Designing an antibody against a helix-turn-helix protein

The surface this antibody Fv covers is mainly a helical stretch, rich in charged side chains, near the beginning of a helix-turn-helix DNA binding domain protein. All structures and changes in binding described here come from calculation rather than experiment.

Target: MDDDLKTWLLRNREHRAAALETVEQLDTELTERVQRALQEGRATAAEIADVLGVTRARVYQIRDGRR

Starting design: VH: QVQLQQSGPELVRPGVSVKISCKGSGYDLSVQNIHWVKQSHAKSLEWIGVFAALLGETNYNQKFKGRATMTVDKSSSTAYMELARLTSEDSAIYYCARYEYDEYGRGPTVYWGQGTSVTVSS VL: DIVLTQSPASLAVSLGQRATISCRASESYVYRGIDKINWFQQKPGQPPKLLISAASTRLSGVPARFIGSGSGTDFSLNIHPVEEDDTAMYFCQQKRGFPSTFGGGTKLEIK

Modelled complex:
């Protein structure tokens, strides 16, 4: 393996790990905000589902920290 | 091998602020998420928050929101955490950390700074 | 906040025996089928060191005698056989809920 390829592979792994952690962080924040919005009556599950482009069932999964 | 080098011990009076630095080497702070963690009495650990470099955003534990400020200086590869209005309860060791593993937990490790001792005394 | 309850707070174990440390979460948060539970070891004067991620994934260079297990709300770290070098504090952490939280820690001593 040449040095250019090795350097690229290592940087790609590093950047991918950071990006995936960032997505996980956004998902964590989404769960918290959805929980709070539903608890406080700021939005319905249907309204959230429409904005996110998902089903109502998926909104409840997000609320519960599920897949 | 320490990849995150933190600033030295701080002895301060109540009511002031401290700004702790965390200098990284060997990785790209323009994309890395830098976490800050407090370790106080009985070695208990508290997550303060994270600076998400890719988003340019900081997410604080609500317990520290309004007192903690996290920034990154990309030109010097240094992350900062400033904690305001210190009390004796803020006396602790403060760590910076970065996680290097995938969503399945595969990867080398979590890299920690060596810690910065902050002592708040009257 | 997700509360992580570690038990016991202190544990004294003879060389070669088994140490078992429990971490119970107040809620079950699973990210894409993965329990986001980390186990850290911390020796005096040092920062924490990651042993186990994703509840059971042992990091490179961590001895096979460290075994993480569990799912949902109940997790454990088993150390068998216990060696002299294992004298340390051990912490669990969850990274799925906001904020991320740590267990109260378990002090392991070799008697």
């Amino acid at each position: 393996m040449d040095d250019d390829l090795k350097t690229w592979l290592l940087r790609n792994r590093e950047h991918r790990a950071a990006a995936l952690e960032t997505v996980e962080q956004l998902d964590t924040e989404l769960t918290e905000r959805v929980q709070r919005a539903l608890q406080e009556g700021r939005a319905t599950a249907a309204e959230i589902a429409d904005v996110l482009g998902v089903t109502r069932a998926r909104v409840y999964q997000i609320r519960d920290g599920r897949r | 091998q320490v990849q995150l080098q933190q600033s030295g011990p701080e002895l301060v009076r109540p009511g002031v602020s401290v700004k702790i630095s965390c200098k990284g080497s060997g990785y790209d702070l323009s994309v890395q998420n830098i976490h800050w963690v407090k370790q106080s009495h009985a070695k208990s650990l508290e997550w303060i928050g994270v600076f998400a470099a890719l988003l340019g955003e900081t997410n604080y534990n609500q317990k520290f929101k309004g007192r903690a400020t996290m920034t990154v200086d990309k030109s010097s590869s240094t992350a900062y955490m400033e904690l305001a209005r210190l009390t004796s309860e803020d006396s602790a060791i403060y760590y910076c950390a970065r996680y290097e593993y995938d969503e399945y937990g595969r990867g080398p490790t979590v890299y920690w700074g060596q810690g910065t001792s902050v002592t708040v005394s009257s | 906040d997700i509360v992580l309850t570690q038990s016991p707070a202190s544990l004294a174990v003879s060389l070669g025996q088994r140490a078992t440390i429990s971490c119970r979460a107040s809620e079950s948060y699973v990210y894409r089928g993965i329990d986001k539970i980390n186990w850290f070891q911390q020796k005096p004067g040092q920062p924490p060191k990651l042993l186990i991620s994703a509840a059971s994934t042992r990091l490179s260079g961590v001895p096979a005698r460290f075994i993480g297990s569990g799912s949902g709300t109940d997790f454990s770290l088993n150390i068998h056989p216990v060696e002299e070098d294992d004298t340390a504090m051990y912490f669990c952490q969850q990274k799925r809920g906001f904020p991320s939280t740590f267990g109260g820690g378990t002090k392991l001593e070799i008697k």

Numbering is sequential along each chain. Antibody residues are marked heavy or light; unmarked ones belong to the target. Each step is compared with the baseline, the best design so far, which stays unless replaced.

Step 1. Problem: What comes of changing heavy tyrosine 27 to glutamate? Solution: The swap is predicted to impair binding. The tyrosine only grazes Glu14, and the variant cannot be placed reliably. Repulsion between the two glutamates is possible but unproven.

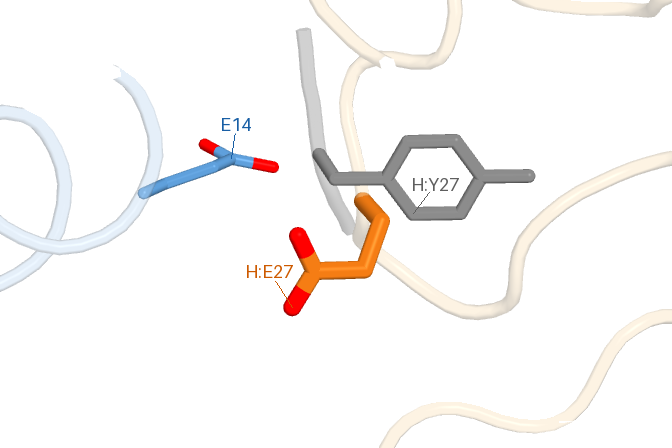
Heavy tyrosine 27 to glutamate near target Glu14, with the old side chain gray, the new one orange and target residues blue. Here and below, any dashes link polar atoms that lie close in one sampled model; the text follows the consensus of the predictions, so the two can differ.

Step 2. Problem: What about heavy tyrosine 27 to lysine, light glycine 33 to glutamate and light lysine 36 to asparagine? Solution: The calculation disfavors the set. Its placement is uncertain, but neutral asparagine cannot reproduce light Lys36's salt bridge to Glu24. Light Gly33 has no lasting contact to lose.

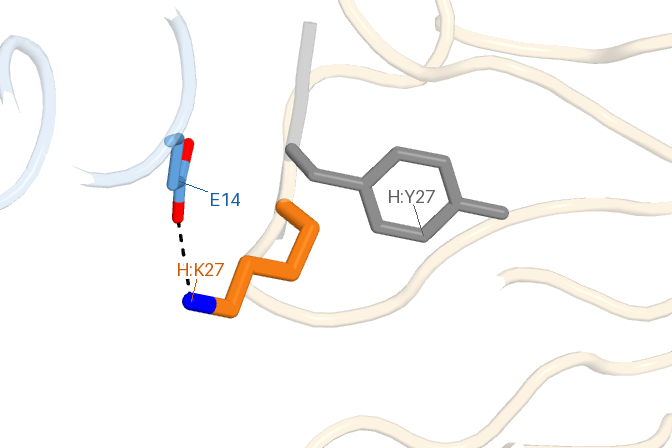
Heavy tyrosine 27 to lysine near target Glu14.

Step 3. Problem: How does light arginine 96 to serine fare? Solution: Predicted binding is essentially unchanged. The arginine hydrogen-bonds to Thr28 and Thr31, whereas serine just brushes Thr28. Light Lys95 also loses its salt bridge to Glu21, though new packing on Glu14 and Gln25 may compensate.

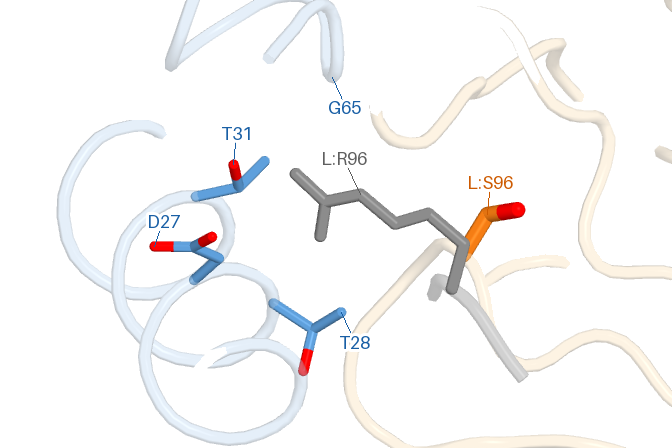
Light arginine 96 to serine near target Thr28 and Thr31.

Step 4. Problem: What follows from heavy valine 31 to alanine? Solution: This variant is predicted to bind more weakly. Valine rests against His15 from the first heavy loop, but with no dependable model of the alanine complex, the cause stays open.

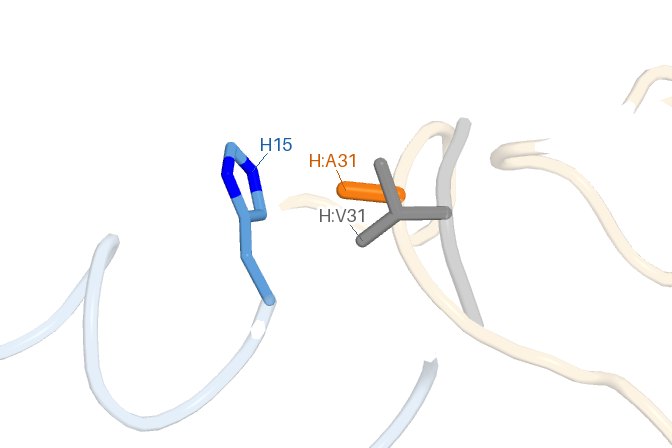
Heavy valine 31 to alanine near target His15.

Step 5. Problem: What if we change heavy tyrosine 101 to arginine, heavy aspartate 102 to tyrosine, light arginine 96 to tyrosine and light phenylalanine 98 to tyrosine? Solution: Together they are expected to reduce affinity. In the baseline, the heavy pair skims Ala17 and Leu20, light Arg96 bonds to Thr28 and Thr31, and light Phe98 lies against Glu32. The new arrangement is too uncertain to interpret.

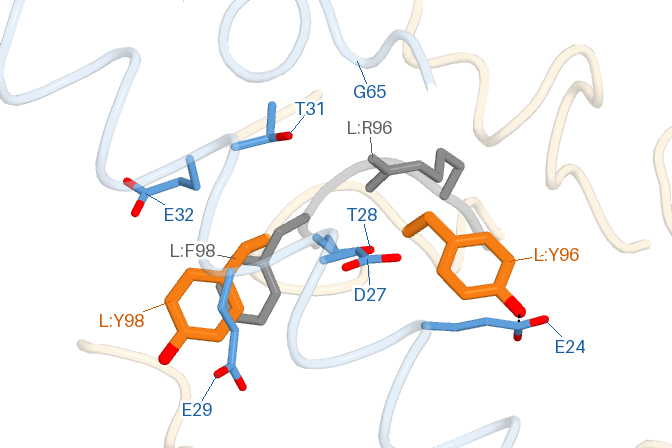
Light arginine 96 and phenylalanine 98, each to tyrosine, near target Thr28, Thr31 and Glu32.

Step 6. Problem: What does light valine 30 to leucine do? Solution: It is predicted to improve binding and becomes the baseline. A glancing contact with Gly65 turns into a hydrogen bond between backbones, suggesting that leucine helps by settling the first light loop. Heavy Val50 gains packing on Gln25 and heavy Tyr99 on Glu21, while light Arg96 loses a bond to Thr28.

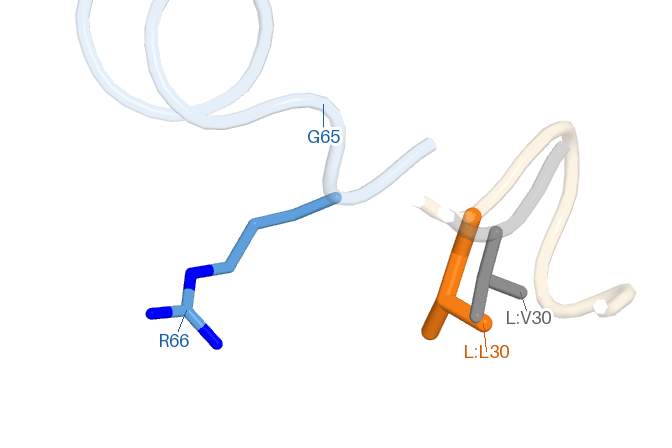
Light valine 30 to leucine near target Gly65 and Arg66.

Step 7. Problem: What happens with heavy glutamate 100 to aspartate, light lysine 36 to arginine and light serine 100 to alanine? Solution: The trio is predicted to boost binding greatly and is carried forward. Heavy Asp100 forms a salt bridge with Arg13, which the longer glutamate hardly reaches in the baseline. Light Arg36 keeps the Glu24 bridge, and light position 100 makes no steady contact either way. Heavy Arg98 now pairs with Glu14, which loses two hydrogen bonds, and heavy Asn33 bonds to the Ala18 backbone. Better charge pairing may explain the gain, though no swap is isolated.

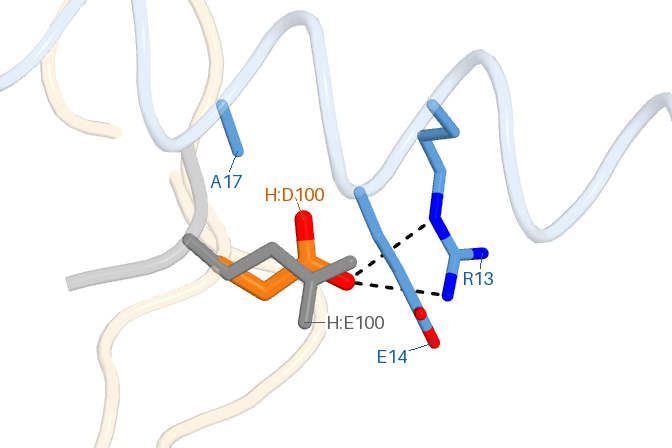
Heavy glutamate 100 to aspartate near target Arg13, Glu14 and Ala17.

Step 8. Problem: How about light phenylalanine 98 to asparagine? Solution: The calculation strongly disfavors it. In this baseline, the ring lies across Glu21, Thr22 and Gln25, with a backbone hydrogen bond to Gln25. Asparagine merely grazes Thr28 and Glu32, and both the heavy Arg98 bridge and light Gly97's backbone bond to Glu24 disappear. The broad ring appears to anchor the third light loop.

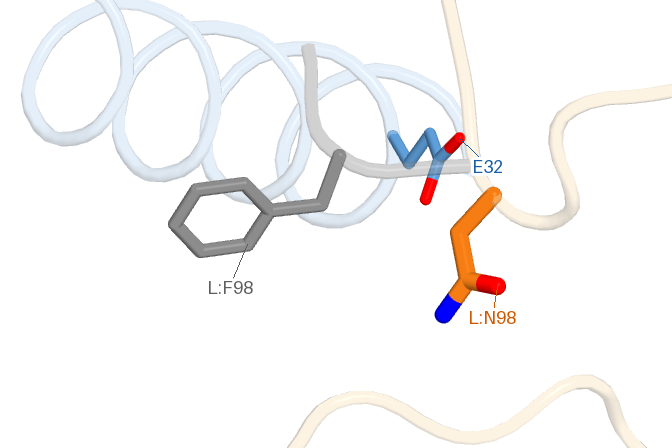
Light phenylalanine 98 to asparagine near target Glu32, with the old binder laid onto the new pose.

Step 9. Problem: What results from heavy valine 31 to methionine, heavy glutamine 32 to serine, light leucine 59 to glutamate and light proline 99 to alanine? Solution: The calculation finds little difference. Methionine still covers His15, serine adds a hydrogen bond to Glu14, and neither new light residue holds the target. Extra packing on Ala17 and Ala18 may be offset by light Gly97 losing its bond to Glu24.

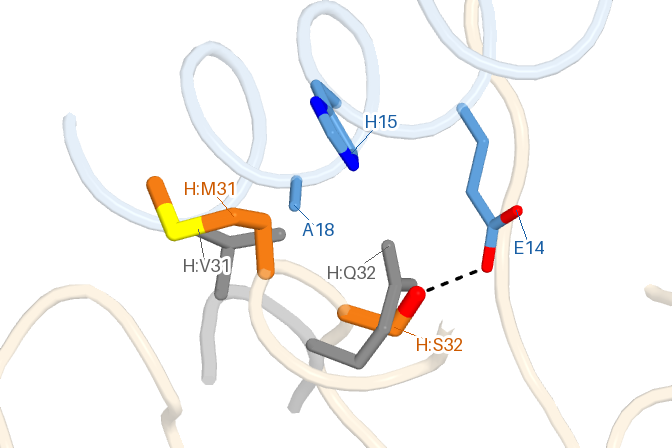
Heavy valine 31 to methionine and glutamine 32 to serine near target Glu14, His15 and Ala18.

Step 10. Problem: What about heavy aspartate 28 to serine, heavy valine 31 to serine, heavy glycine 107 to valine and light proline 99 to leucine? Solution: This design is predicted to bind more tightly and becomes the baseline. The swapped residues explain little: heavy Ser31 still meets His15, so bulk seems unnecessary there, and the others make faint contact or none. The benefit may be indirect, as heavy Tyr27 gains packing on Arg11, heavy Leu54 on Ala18, and heavy Glu103 trades packing on Leu20 for a backbone bond to Arg16.

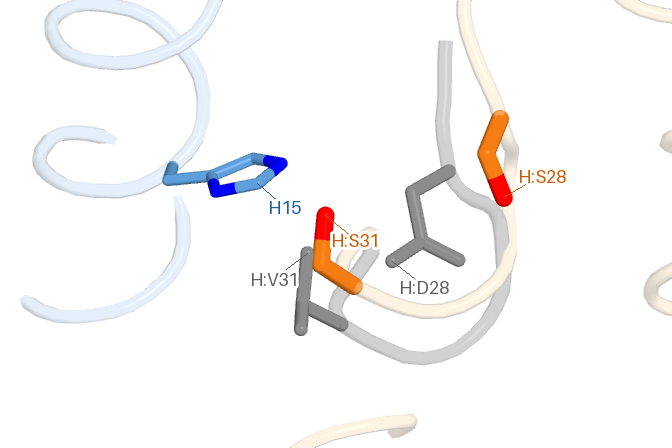
Heavy valine 31 and aspartate 28, each to serine, near target His15.

Step 11. Problem: What is the effect of heavy leucine 55 to tryptophan, heavy glycine 105 to tryptophan, light arginine 32 to tryptophan and light arginine 36 to tyrosine? Solution: A sharp reduction in affinity is expected. Heavy Trp55 covers Thr22 and Leu26 as leucine does, heavy Trp105 adds packing on Leu20 and Val23, and light Trp32 leans on Arg67. However, light Tyr36 touches Glu24 without a salt bridge, and hydrogen bonds to Arg16 and Thr28 vanish. Added bulk seems a poor substitute for these polar contacts.

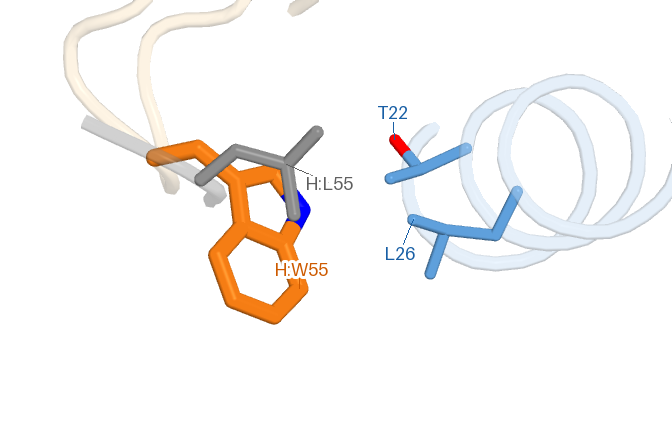
Heavy leucine 55 to tryptophan near target Thr22 and Leu26.

Step 12. Problem: What if we change heavy tyrosine 27 to serine, light tyrosine 29 to tryptophan, light tyrosine 31 to arginine and light arginine 32 to lysine? Solution: These swaps are predicted to diminish binding. Light Arg31 and light Lys32 both form salt bridges to Glu24, and the lysine also pairs with Asp27, though it sits near the positive Arg67. Heavy Ser27 exchanges packing on Leu10, Arg11 and Glu14 for a bond to Arg11, while the light tyrosines' hydrogen bonds to Glu24, Asp27 and Thr28 go. Three tyrosines may be worth more than the new charge pairs.

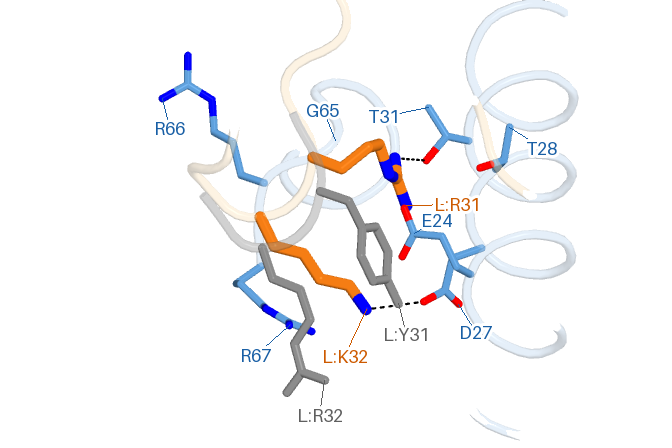
Light tyrosine 31 to arginine and arginine 32 to lysine near target Glu24, Asp27 and Arg67.

Step 13. Problem: How do heavy asparagine 33 to arginine, heavy tyrosine 101 to glutamine and heavy glutamate 103 to tyrosine fare? Solution: They are predicted to impair binding severely. Arginine makes a salt bridge to Glu21 but gives up asparagine's hydrogen bonds to Ala18 and Thr22, and heavy His35 lets go of Glu21. Heavy Gln101 loses the ring's packing on Glu21, while heavy Tyr103 retains the Arg16 bond. The long arginine may disrupt a network suited to a compact amide.

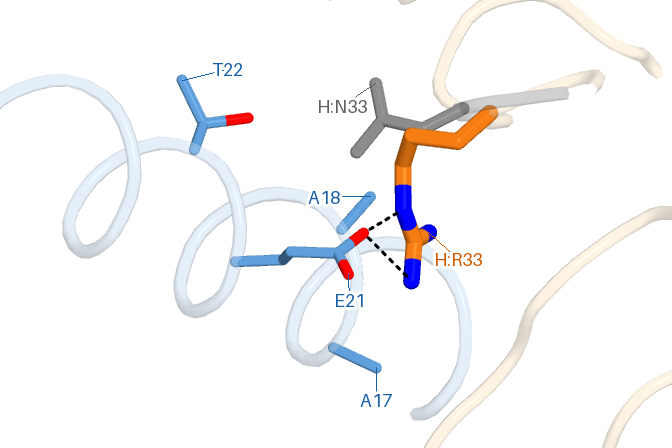
Heavy asparagine 33 to arginine near target Ala18, Glu21 and Thr22.

Step 14. Problem: What follows from heavy asparagine 33 to tyrosine, heavy tyrosine 99 to phenylalanine and light glycine 97 to alanine? Solution: Much weaker binding is predicted, with no trustworthy placement. Heavy Tyr99 only skims Glu21, but heavy Asn33's network and light Gly97's backbone bond to Glu24 could both be vulnerable to larger residues.

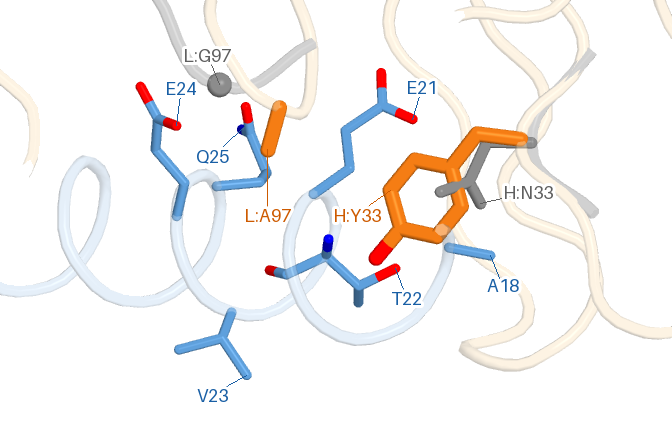
Heavy asparagine 33 to tyrosine and light glycine 97 to alanine near target Glu21, Thr22 and Glu24, with the variant laid onto the earlier pose.

Step 15. Problem: What does heavy aspartate 100 to asparagine do? Solution: Expected affinity stays about level. Removing the charge ends both the salt bridge to Arg13 and a close approach to the negative Glu14. The two effects plausibly cancel.

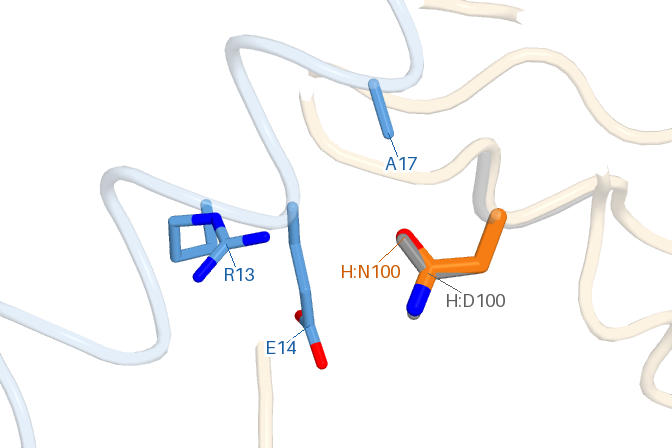
Heavy aspartate 100 to asparagine near target Arg13, Glu14 and Ala17.

Step 16. Problem: What about heavy tyrosine 101 to serine, heavy glutamate 103 to methionine, light arginine 36 to lysine and light glycine 97 to serine? Solution: The combination is disfavored by the calculation. Lysine preserves the Glu24 bridge, and light Ser97 keeps its backbone bond while adding one to Gln25. The cost may lie in the heavy chain, which loses packing on Glu21 and His15 and the bond to Arg16.

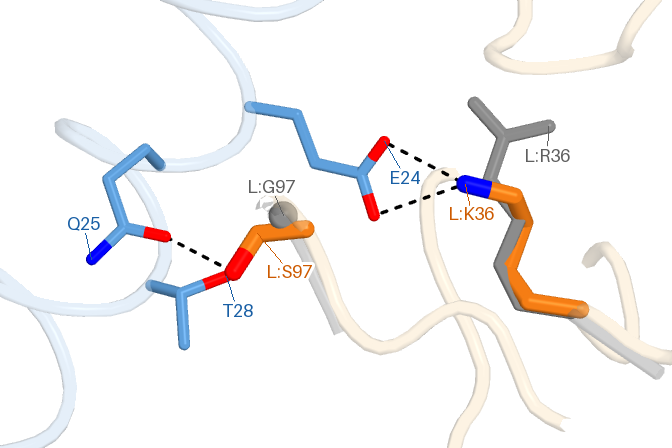
Light glycine 97 to serine and arginine 36 to lysine near target Glu24 and Gln25.

Step 17. Problem: What comes of heavy tyrosine 27 to phenylalanine, heavy asparagine 33 to serine and heavy glutamate 103 to valine? Solution: Binding is predicted to diminish. Phenylalanine keeps only slight contact with Glu14, and serine, perhaps too short, makes none of asparagine's hydrogen bonds. Valine retains the backbone bond to Arg16, but heavy Arg98 loses its bridge to Glu14.

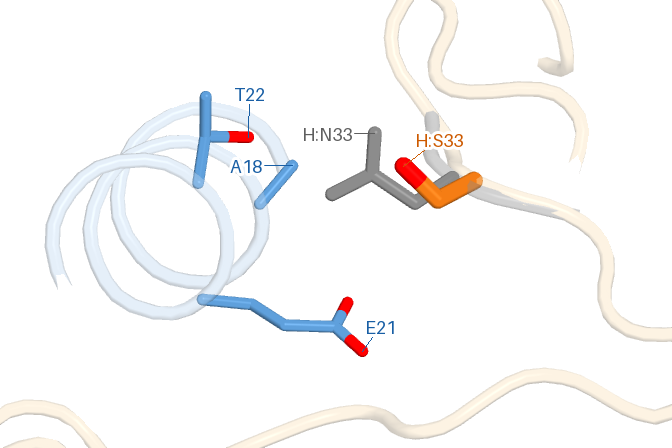
Heavy asparagine 33 to serine near target Ala18, Glu21 and Thr22.

Step 18. Problem: What happens with heavy aspartate 100 to tryptophan, light tyrosine 31 to lysine, light glycine 97 to asparagine and light phenylalanine 98 to threonine? Solution: The set is expected to reduce affinity greatly, and its position on the target is unresolved. It replaces the residues pairing with Arg13 and gripping the region from Glu21 to Asp27. Losing light Phe98 probably contributes, given step 8.

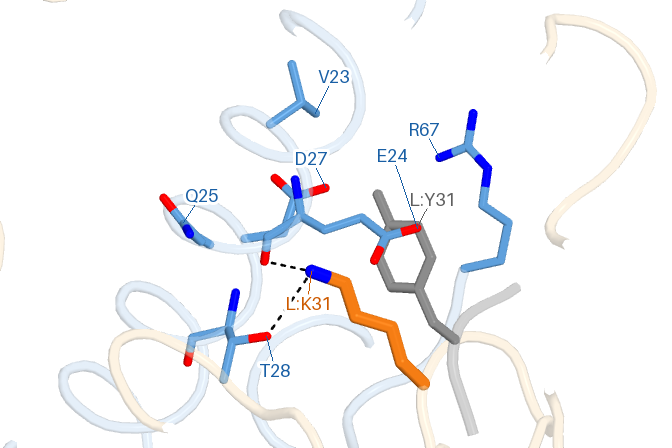
Light tyrosine 31 to lysine near target Glu24, Asp27 and Arg67.

The best design overall is that of step 10, which also carries the swaps from steps 6 and 7. It is confidently modelled and predicted to bind far more tightly than the starting design.

Final design: VH: QVQLQQSGPELVRPGVSVKISCKGSGYSLSSQNIHWVKQSHAKSLEWIGVFAALLGETNYNQKFKGRATMTVDKSSSTAYMELARLTSEDSAIYYCARYDYDEYGRVPTVYWGQGTSVTVSS VL: DIVLTQSPASLAVSLGQRATISCRASESYLYRGIDRINWFQQKPGQPPKLLISAASTRLSGVPARFIGSGSGTDFSLNIHPVEEDDTAMYFCQQKRGFLATFGGGTKLEIK

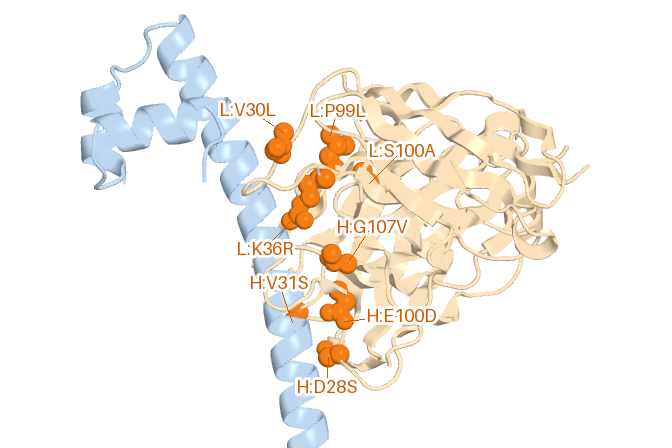
The final complex, with the target pale blue, the binder pale orange and side chains that differ from the start as orange spheres.

For this target, the predictions favor an aromatic ring at light 98 across Glu21, Thr22 and Gln25, the clearest single requirement. They favor a compact amide at heavy 33 bonding to Ala18, Glu21 and Thr22, and a positive side chain at light 36 facing Glu24, although those positions change only alongside others. Tyrosines, which both pack and hydrogen-bond, appear to suit heavy 27 and 101 and light 29 and 31, and leucine is favored over valine at light 30. In the final model, heavy Arg98 pairs with Glu14, light Lys95 and heavy His35 hold Glu21, and heavy Leu54 and Leu55 cover Ala18, Ala19, Thr22 and Leu26. Heavy 100 accepts aspartate or asparagine.

The predictions argue against replacing light Phe98 with a small polar residue, disturbing the network around Glu21, or adding bulk and salt bridges at the expense of existing polar contacts.